Side-chain changes in a nanobody designed against ribosomal protein bS6

The target was small ribosomal subunit protein bS6, or possibly one domain of it, from an unclassified Candidatus Gracilibacteria.

Target sequence: MRQYELMMIVDPSLSAEDRTALVSEIETELSNVGAKIVETNHPGERELAYKIRGSLQGYYLLYTLEKESGDFLEAVKTFNIKPSIWRFMFVRTDA

Starting nanobody, numbered sequentially along the chain: DVQLQASGGGSVQAGGSLRLSCVASQNISSAKYLGWYRQVPGSQRERVALILAGVPFYAGSVEGRFTISRDNAKNSIYLQMNNLKPEDSAVYYCRALYSSGYWGQGTQVTVSS

Folding the sequences together gives this model.
């Protein structure tokens, strides 16, 4: 079992309903690639130090994940095509 | 390869302060993410503080007591730890993510009651 973090910045202009739907889509995709969410920390909207997509605001989502083996390639493909996901990164934290 | 050299750990009594330093061998202004983690024996590393897109975030257990900062000119990342508690005792690791992620070697913090 390996430990990872997923750190995301999403479009802060989403309505609460659209953001809830996006979060559900993200978490479903994590399940689809065999990742277990062991902790969720959503800091929310923050003022950025520099512009992303022309905005000085971003909405932060942070997850702690466990996954047996393999990679996140299918999740990466899914996240890359979602315009409301501005930045994301998977980081292995147990090694 | 990027090398991260952590320092500043030590032993203090509860209520004391320590400042951790981490010097990177590459320019930290190009890092996507900078952070501090900690680990006690038998547990996974836990995130203590991070800077992402220039914005600092803290674990709830340290918020208000710890401050992460950076000095781009010195390629250094810092963690100011105030009002230390015995449960803060751990090995502290700095982390920098460029195209790959790199860890410092760790620095021990021990807080006695």
């Amino acid at each position: 079992m390996r430990q990872y973090e997923l750190m995301m910045i999403v479009d802060p202009s989403l309505s609460a309903e659209d953001r809830t739907a996006l979060v559900s889509e993200i978490e479903t995709e994590l399940s689809n690639v065999g990742a277990k969410i062991v902790e969720t920390n959503h800091p929310g909207e923050r003022e950025l130090a520099y512009k992303i997509r022309g905005s000085l605001q971003g909405y932060y989502l942070l997850y702690t994940l466990e996954k047996e083996s393999g990679d996140f390639l299918e999740a990466v493909k899914t996240f890359n095509i979602k315009p409301s996901i501005w930045r994301f990164m998977f980081v292995r934290t147990d090694a | 390869d990027v090398q991260l050299q952590a320092s500043g750990g030590g032993s203090v009594q509860a209520g004391g302060s320590l400042r951790l330093s981490c010097v990177a061998s590459q320019n930290i202004s190009s890092a996507k993410y900078l952070g501090w983690y900690r680990q006690v024996p038998g547990s996974q590393r836990e995130r203590v503080a991070l800077i992402l897109a220039g914005v600092p975030f803290y674990a709830g257990s340290v918020e208000g007591r710890f401050t992460i900062s950076r000095d781009n000119a010195k390629n250094s990342i810092y963690l100011q730890m105030n009002n230390l508690k015995p449960e803060d005792s751990a090995v502290y690791y700095c982390r920098a993510l460029y195209s790959s992620g790199y860890w410092g070697q760790g620095t021990q913090v021990t807080v006695s009651s």

Every structure and binding outcome described here came from computation rather than experiment.

1. The first candidate made two changes in the binder's CDR1, K32→E and L34→I. K32 only grazed the target's M89, and L34 had no lasting contact with the target. The takeaway for this pair was that predicted binding improved, and it became the best design so far. E32 packed against the target's Y50, hydrogen-bonded to it and formed a salt bridge with R87, while I34 made no lasting contact either. An acid plausibly suited the neighborhood of an arginine better than a lysine did, although the two changes were not tested separately.

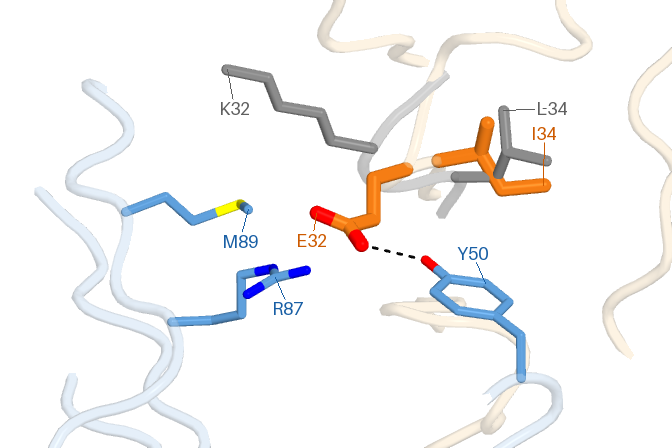
K32→E and L34→I with the target's Y50, R87 and M89, showing old side chains in gray, new ones in orange and target residues in blue. In every panel, a dashed line is a polar contact in that particular model; the text follows the consensus of the predictions, so the two can differ.

2. The change L52→V fell in CDR2, where the leucine packed against the target's I9, Y60 and M89 and made a backbone hydrogen bond to Y60. Predicted binding with L52→V improved, and the valine was carried forward. It kept the Y60 and M89 contacts and exchanged I9 for M7. The binder's F57 also reached M7, while its Y33 left M7, packed on V91 and hydrogen-bonded to E5. The shorter side chain may have let its neighbors settle more closely against the target's strands.

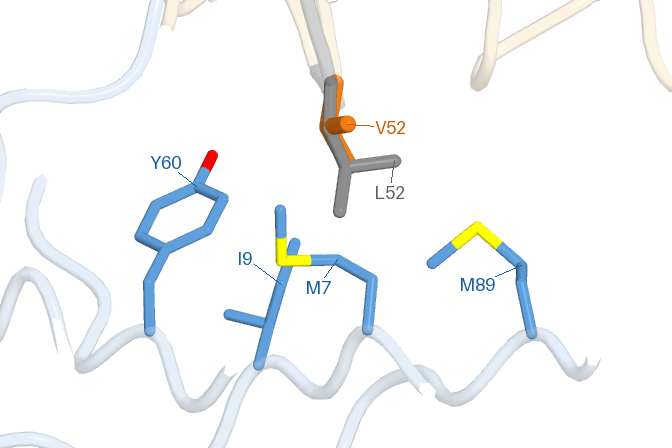
L52→V with the target's M7, I9, Y60 and M89.

3. Also in CDR2, V55→L lengthened a side chain that rested on the target's R46, L48 and Y60. This variant was predicted to bind the target far worse and was set aside. No reliable model of the complex emerged, so the leucine's contacts could not be read. Crowding by the longer side chain was one possible cause.

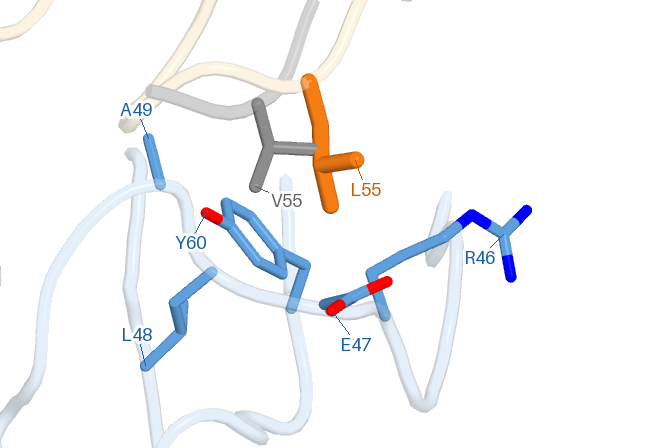
V55→L with the target's R46, E47, L48, A49 and Y60.

4. This candidate combined V52→L and A53→D in CDR2. V52 lay against the target's M7, Y60 and M89, and A53 shared a backbone-to-backbone hydrogen bond with A49. The result for the pair was a large drop in predicted binding, and neither change was kept. D53 formed a salt bridge with the target's R87, but the bond to A49 was gone and L52 touched only M7. The binder's E32 also lost its hydrogen bond to Y50, F57 left M7, and R95 left V91. The interface appeared to have shifted, though the cost could not be divided between the changes.

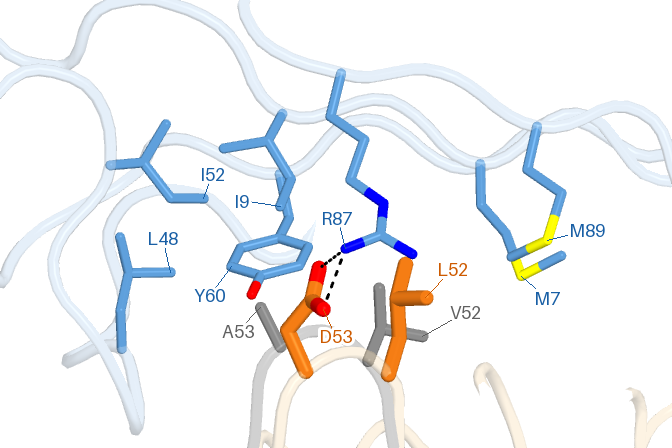
V52→L and A53→D with the target's M7, I9, L48, I52, Y60, R87 and M89.

5. Next, A53→D was made alone, replacing the alanine whose backbone bonded to the target's A49. Predicted binding with A53→D worsened sharply, and the alanine stayed. D53 gained a hydrogen bond to the target's Y50 and a salt bridge with R87. However, the A49 bond disappeared, the binder's E32 lost its own hydrogen bond to Y50, and V52 came away from Y60. The aspartate probably competed for partners that E32 already held and pulled CDR2 out of position.

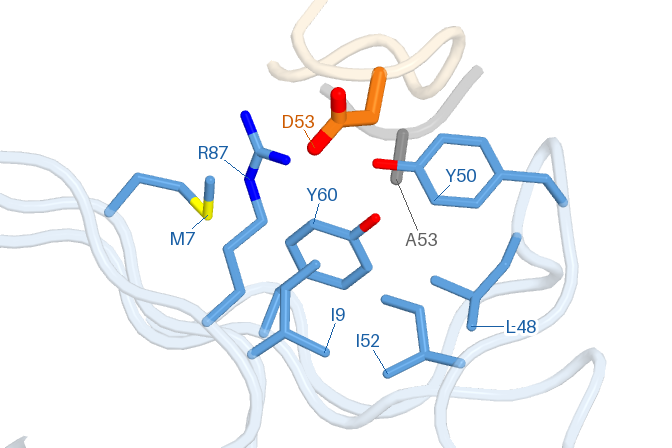
A53→D with the target's M7, I9, L48, Y50, I52, Y60 and R87.

6. In CDR3, R95→L replaced an arginine that packed on the target's V91 and hydrogen-bonded to the backbone of R92. The R95→L variant was predicted to bind the target far better and became the best design so far. L95 kept the V91 contact without the hydrogen bond. The binder's Y33 regained M7, while its W103 lost a hydrogen bond to the backbone of A95. Burying a charge is costly, so leucine probably offered a cheaper way to cover the nonpolar V91, enough to outweigh the lost bonds.

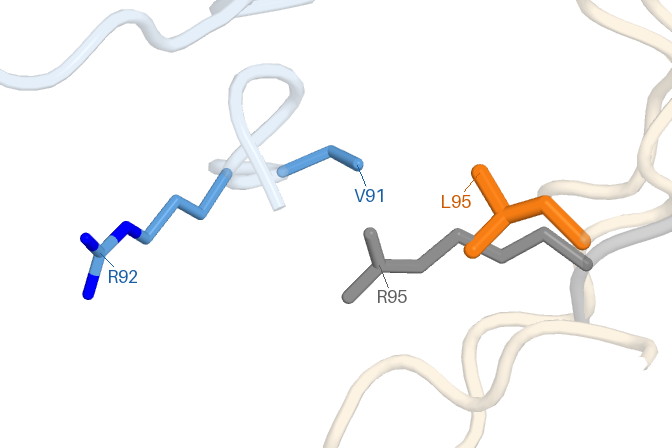
R95→L with the target's V91 and R92.

7. The change E32→L replaced the CDR1 glutamate that hydrogen-bonded to the target's Y50 and paired with R87. The takeaway for E32→L was that predicted binding deteriorated, so the glutamate was retained. L32 packed on the target's R87 and M89 but no longer touched Y50. Leucine could provide neither a charge nor a side-chain hydrogen bond, and its packing apparently did not make up for them.

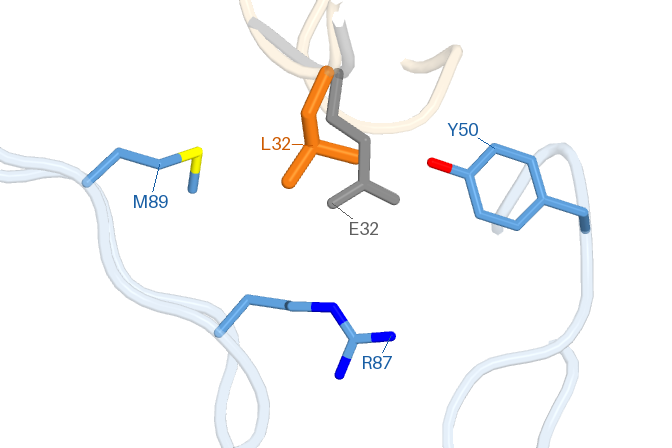
E32→L with the target's Y50, R87 and M89.

8. With G54→H, a ring was added at a CDR2 position that had only brushed the target's A49 and Y50. Predicted binding with G54→H worsened greatly, and the glycine remained. H54 packed on both loop residues, while the binder's E32 stopped packing on Y50. These contacts alone did not explain so large a loss. Glycine can adopt backbone angles that strain other residues, and CDR2 may have depended on that freedom.

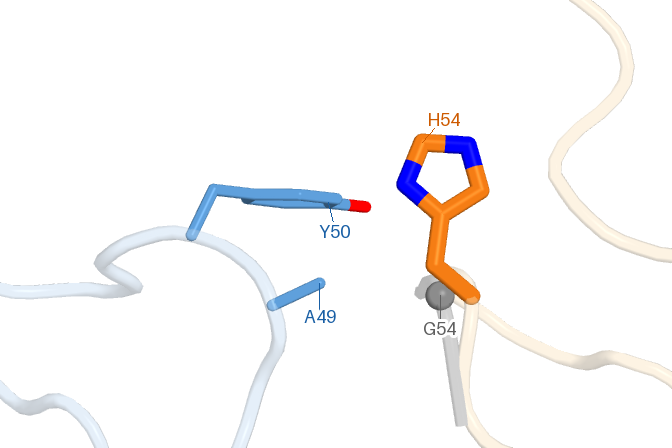
G54→H with the target's A49 and Y50.

9. The change E32→Y put an aromatic residue in place of the glutamate that engaged the target's Y50 and R87. This variant was predicted to bind the target far worse and was not adopted. Y32 packed on Y50 but had neither the hydrogen bond nor the salt bridge. Like the leucine result, this suggested that the position depended on the polar interactions of a carboxylate more than on packing.

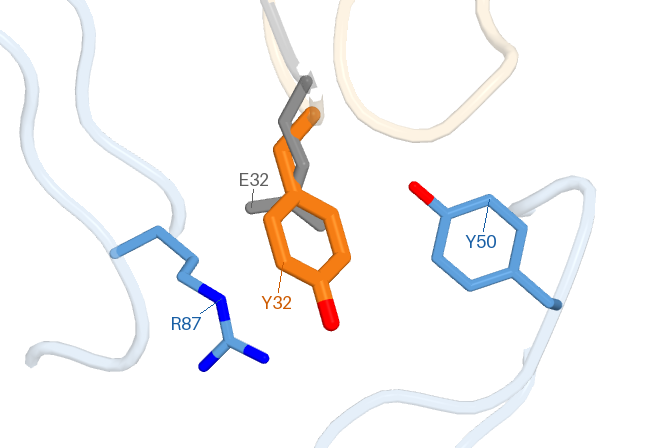
E32→Y with the target's Y50 and R87.

10. In V55→W, the largest side chain replaced the CDR2 valine lying on the target's R46, L48 and Y60. The result for V55→W was a steep fall in predicted binding, and the valine stayed. W55 touched R46 and Y60 but missed L48, and the binder's F57 lost R46. The binder's A53 regained a backbone bond to A49 and its L97 reached V91, but these did not compensate. The indole was probably too bulky for the space the valine filled.

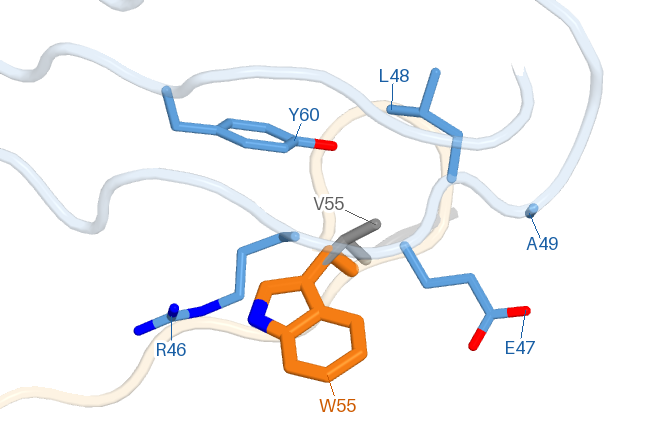
V55→W with the target's R46, E47, L48, A49 and Y60.

11. This candidate paired Y33→K in CDR1 with V55→L in CDR2. Y33 covered the target's M7, M89 and V91, and V55 met R46, L48 and Y60. Predicted binding with the two changes worsened severely, and both were dropped. The complex could not be modelled with confidence. A lysine would be expected to suit the nonpolar patch under Y33 poorly, but V55→L alone had given a similar result in an earlier design, so the lysine's share was unknown.

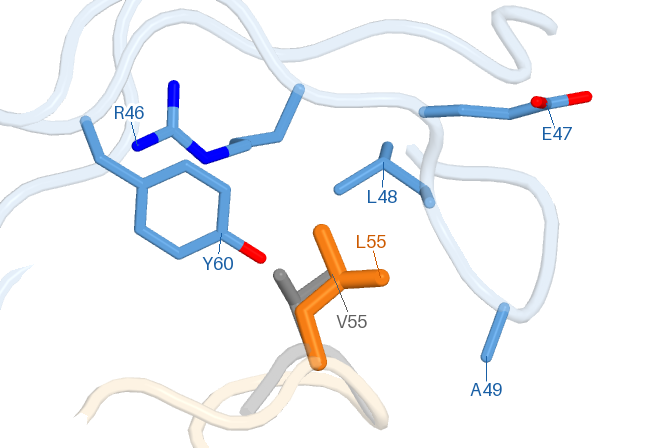
V55→L in the variant superimposed on the earlier design's pose, with the target's R46, E47, L48, A49 and Y60.

12. The change V55→L was then made alone in the design carrying L95, where the valine still packed on the target's R46, L48 and Y60. This variant was predicted to bind the target worse, and V55 was kept. The leucine reached the same target residues, but the binder's F57 lost R46 and its E32 no longer packed on Y50. As with tryptophan, extra bulk seemed to disturb other contacts without finding a new partner.

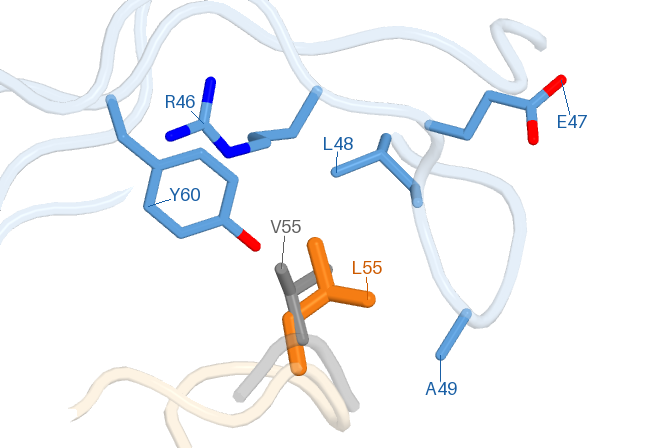
V55→L with the target's R46, E47, L48, A49 and Y60.

13. Two CDR2 changes, V52→L and F57→I, were made together. V52 contacted the target's M7, Y60 and M89, while F57 spanned M7, P43, R46 and Y60. The takeaway for this pair was that predicted binding deteriorated greatly, and neither was carried forward. L52 traded M7 for I9, and I57 held only P43 and Y60. The binder's E32 also left Y50 and picked up M89. Poorer coverage of M7 may have contributed, but the effect of the isoleucine was not isolated.

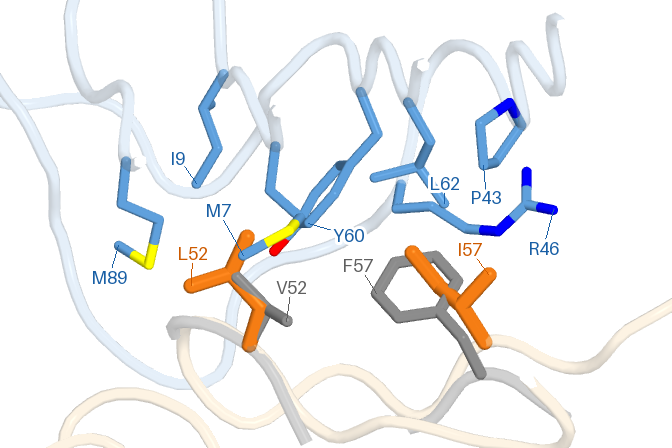
V52→L and F57→I with the target's M7, I9, P43, R46, Y60, L62 and M89.

14. The single change F57→L removed the CDR2 ring that lay against the target's M7, P43, R46 and Y60. Predicted binding with F57→L held about level, and the best design so far kept its phenylalanine. L57 retained M7, P43 and Y60 but not R46. The binder's E32 stopped packing on Y50, as did its R47 on the target's E5. Position 57 evidently did not need an aromatic ring, perhaps because leucine covered much of the same nonpolar surface.

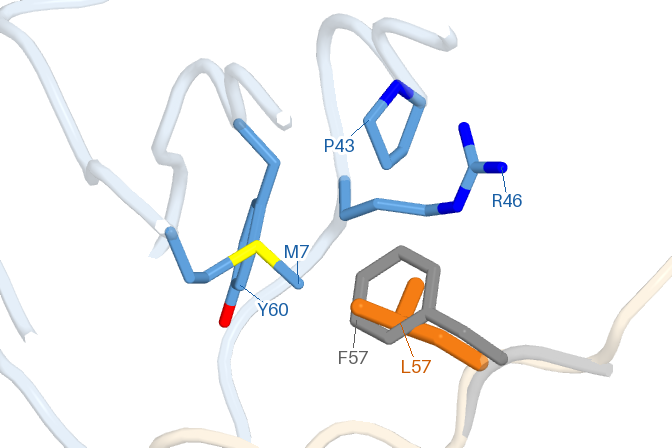
F57→L with the target's M7, P43, R46 and Y60.

15. The changes E32→K and V52→L restored two starting residues. E32 had been bonded to the target's Y50 and R87, and V52 had packed on M7, Y60 and M89. The doubly changed variant was predicted to bind the target far worse and was set aside. K32 touched only M89. L52 kept the valine's contacts and added I9, but the binder's Y33 lost M89 and V91, and its R47 lost L62. A positive charge near R87 and crowding around position 52 could both have played a part.

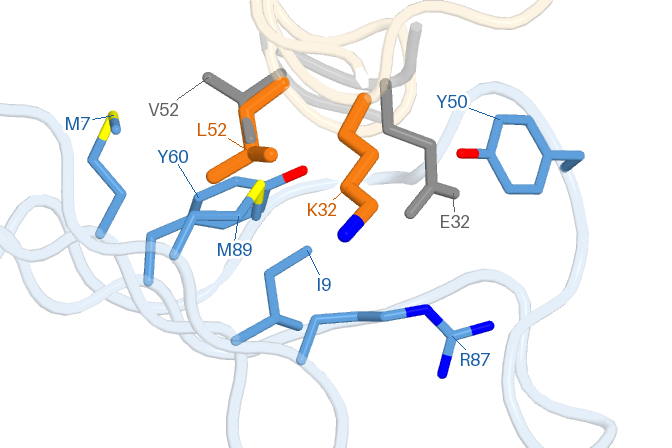
E32→K and V52→L with the target's M7, I9, Y50, Y60, R87 and M89.

16. The change A53→D was made in the design carrying L95, where the alanine only lightly touched the target's I9, A49, Y50, I52 and Y60. The result for A53→D was a large decline in predicted binding, and the alanine was retained. D53 hydrogen-bonded to the target's Y50 and formed a salt bridge with R87, while the binder's E32 lost both partners. The new acid appeared to displace the existing one, so its salt bridge came at the expense of another.

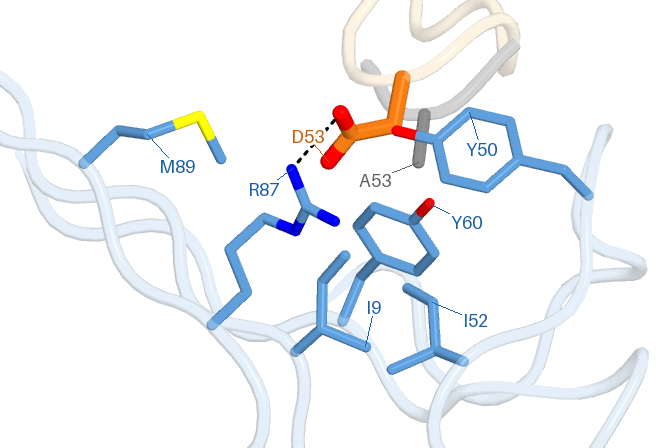
A53→D with the target's I9, Y50, I52, Y60, R87 and M89.

The best design overall was candidate 6, which carried K32→E, L34→I, L52→V and R95→L. It was predicted to bind far better than the starting nanobody, and its interface was modelled with confidence.

Final sequence: DVQLQASGGGSVQAGGSLRLSCVASQNISSAEYIGWYRQVPGSQRERVALIVAGVPFYAGSVEGRFTISRDNAKNSIYLQMNNLKPEDSAVYYCLALYSSGYWGQGTQVTVSS

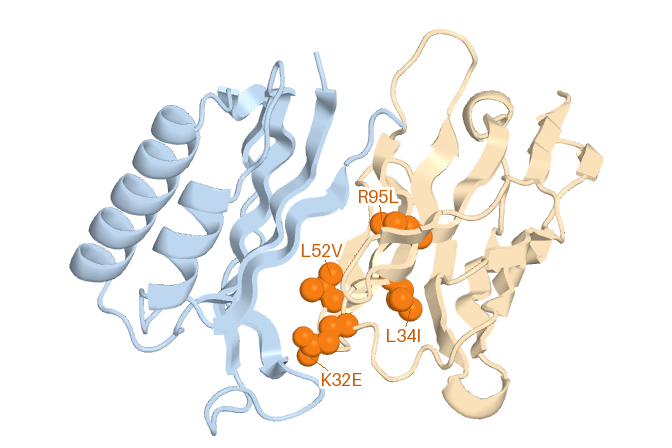
The final complex, with the target in pale blue, the binder in pale orange and the side chains that differ from the start as orange spheres.

Against this target, the predictions favored nonpolar cover for the strand residues M7, Y60, M89 and V91, supplied by the binder's Y33, V52, F57, L95 and L97. Leucine was much preferred to arginine at position 95, and either phenylalanine or leucine served at 57. Valine was favored over larger residues at 52 and at 55, where it met the target's R46, L48 and Y60. The target's Y50 and R87 were best matched by a single acid, the binder's E32. In the framework, the binder's Y37 and R47 bonded to the target's E5, Q44 packed on Q3 and W103 on T93, though these positions were never varied. The predictions disfavored losing the acid at 32, adding a competing acid at 53, replacing the glycine at 54 with histidine, and adding bulk where a valine already fitted.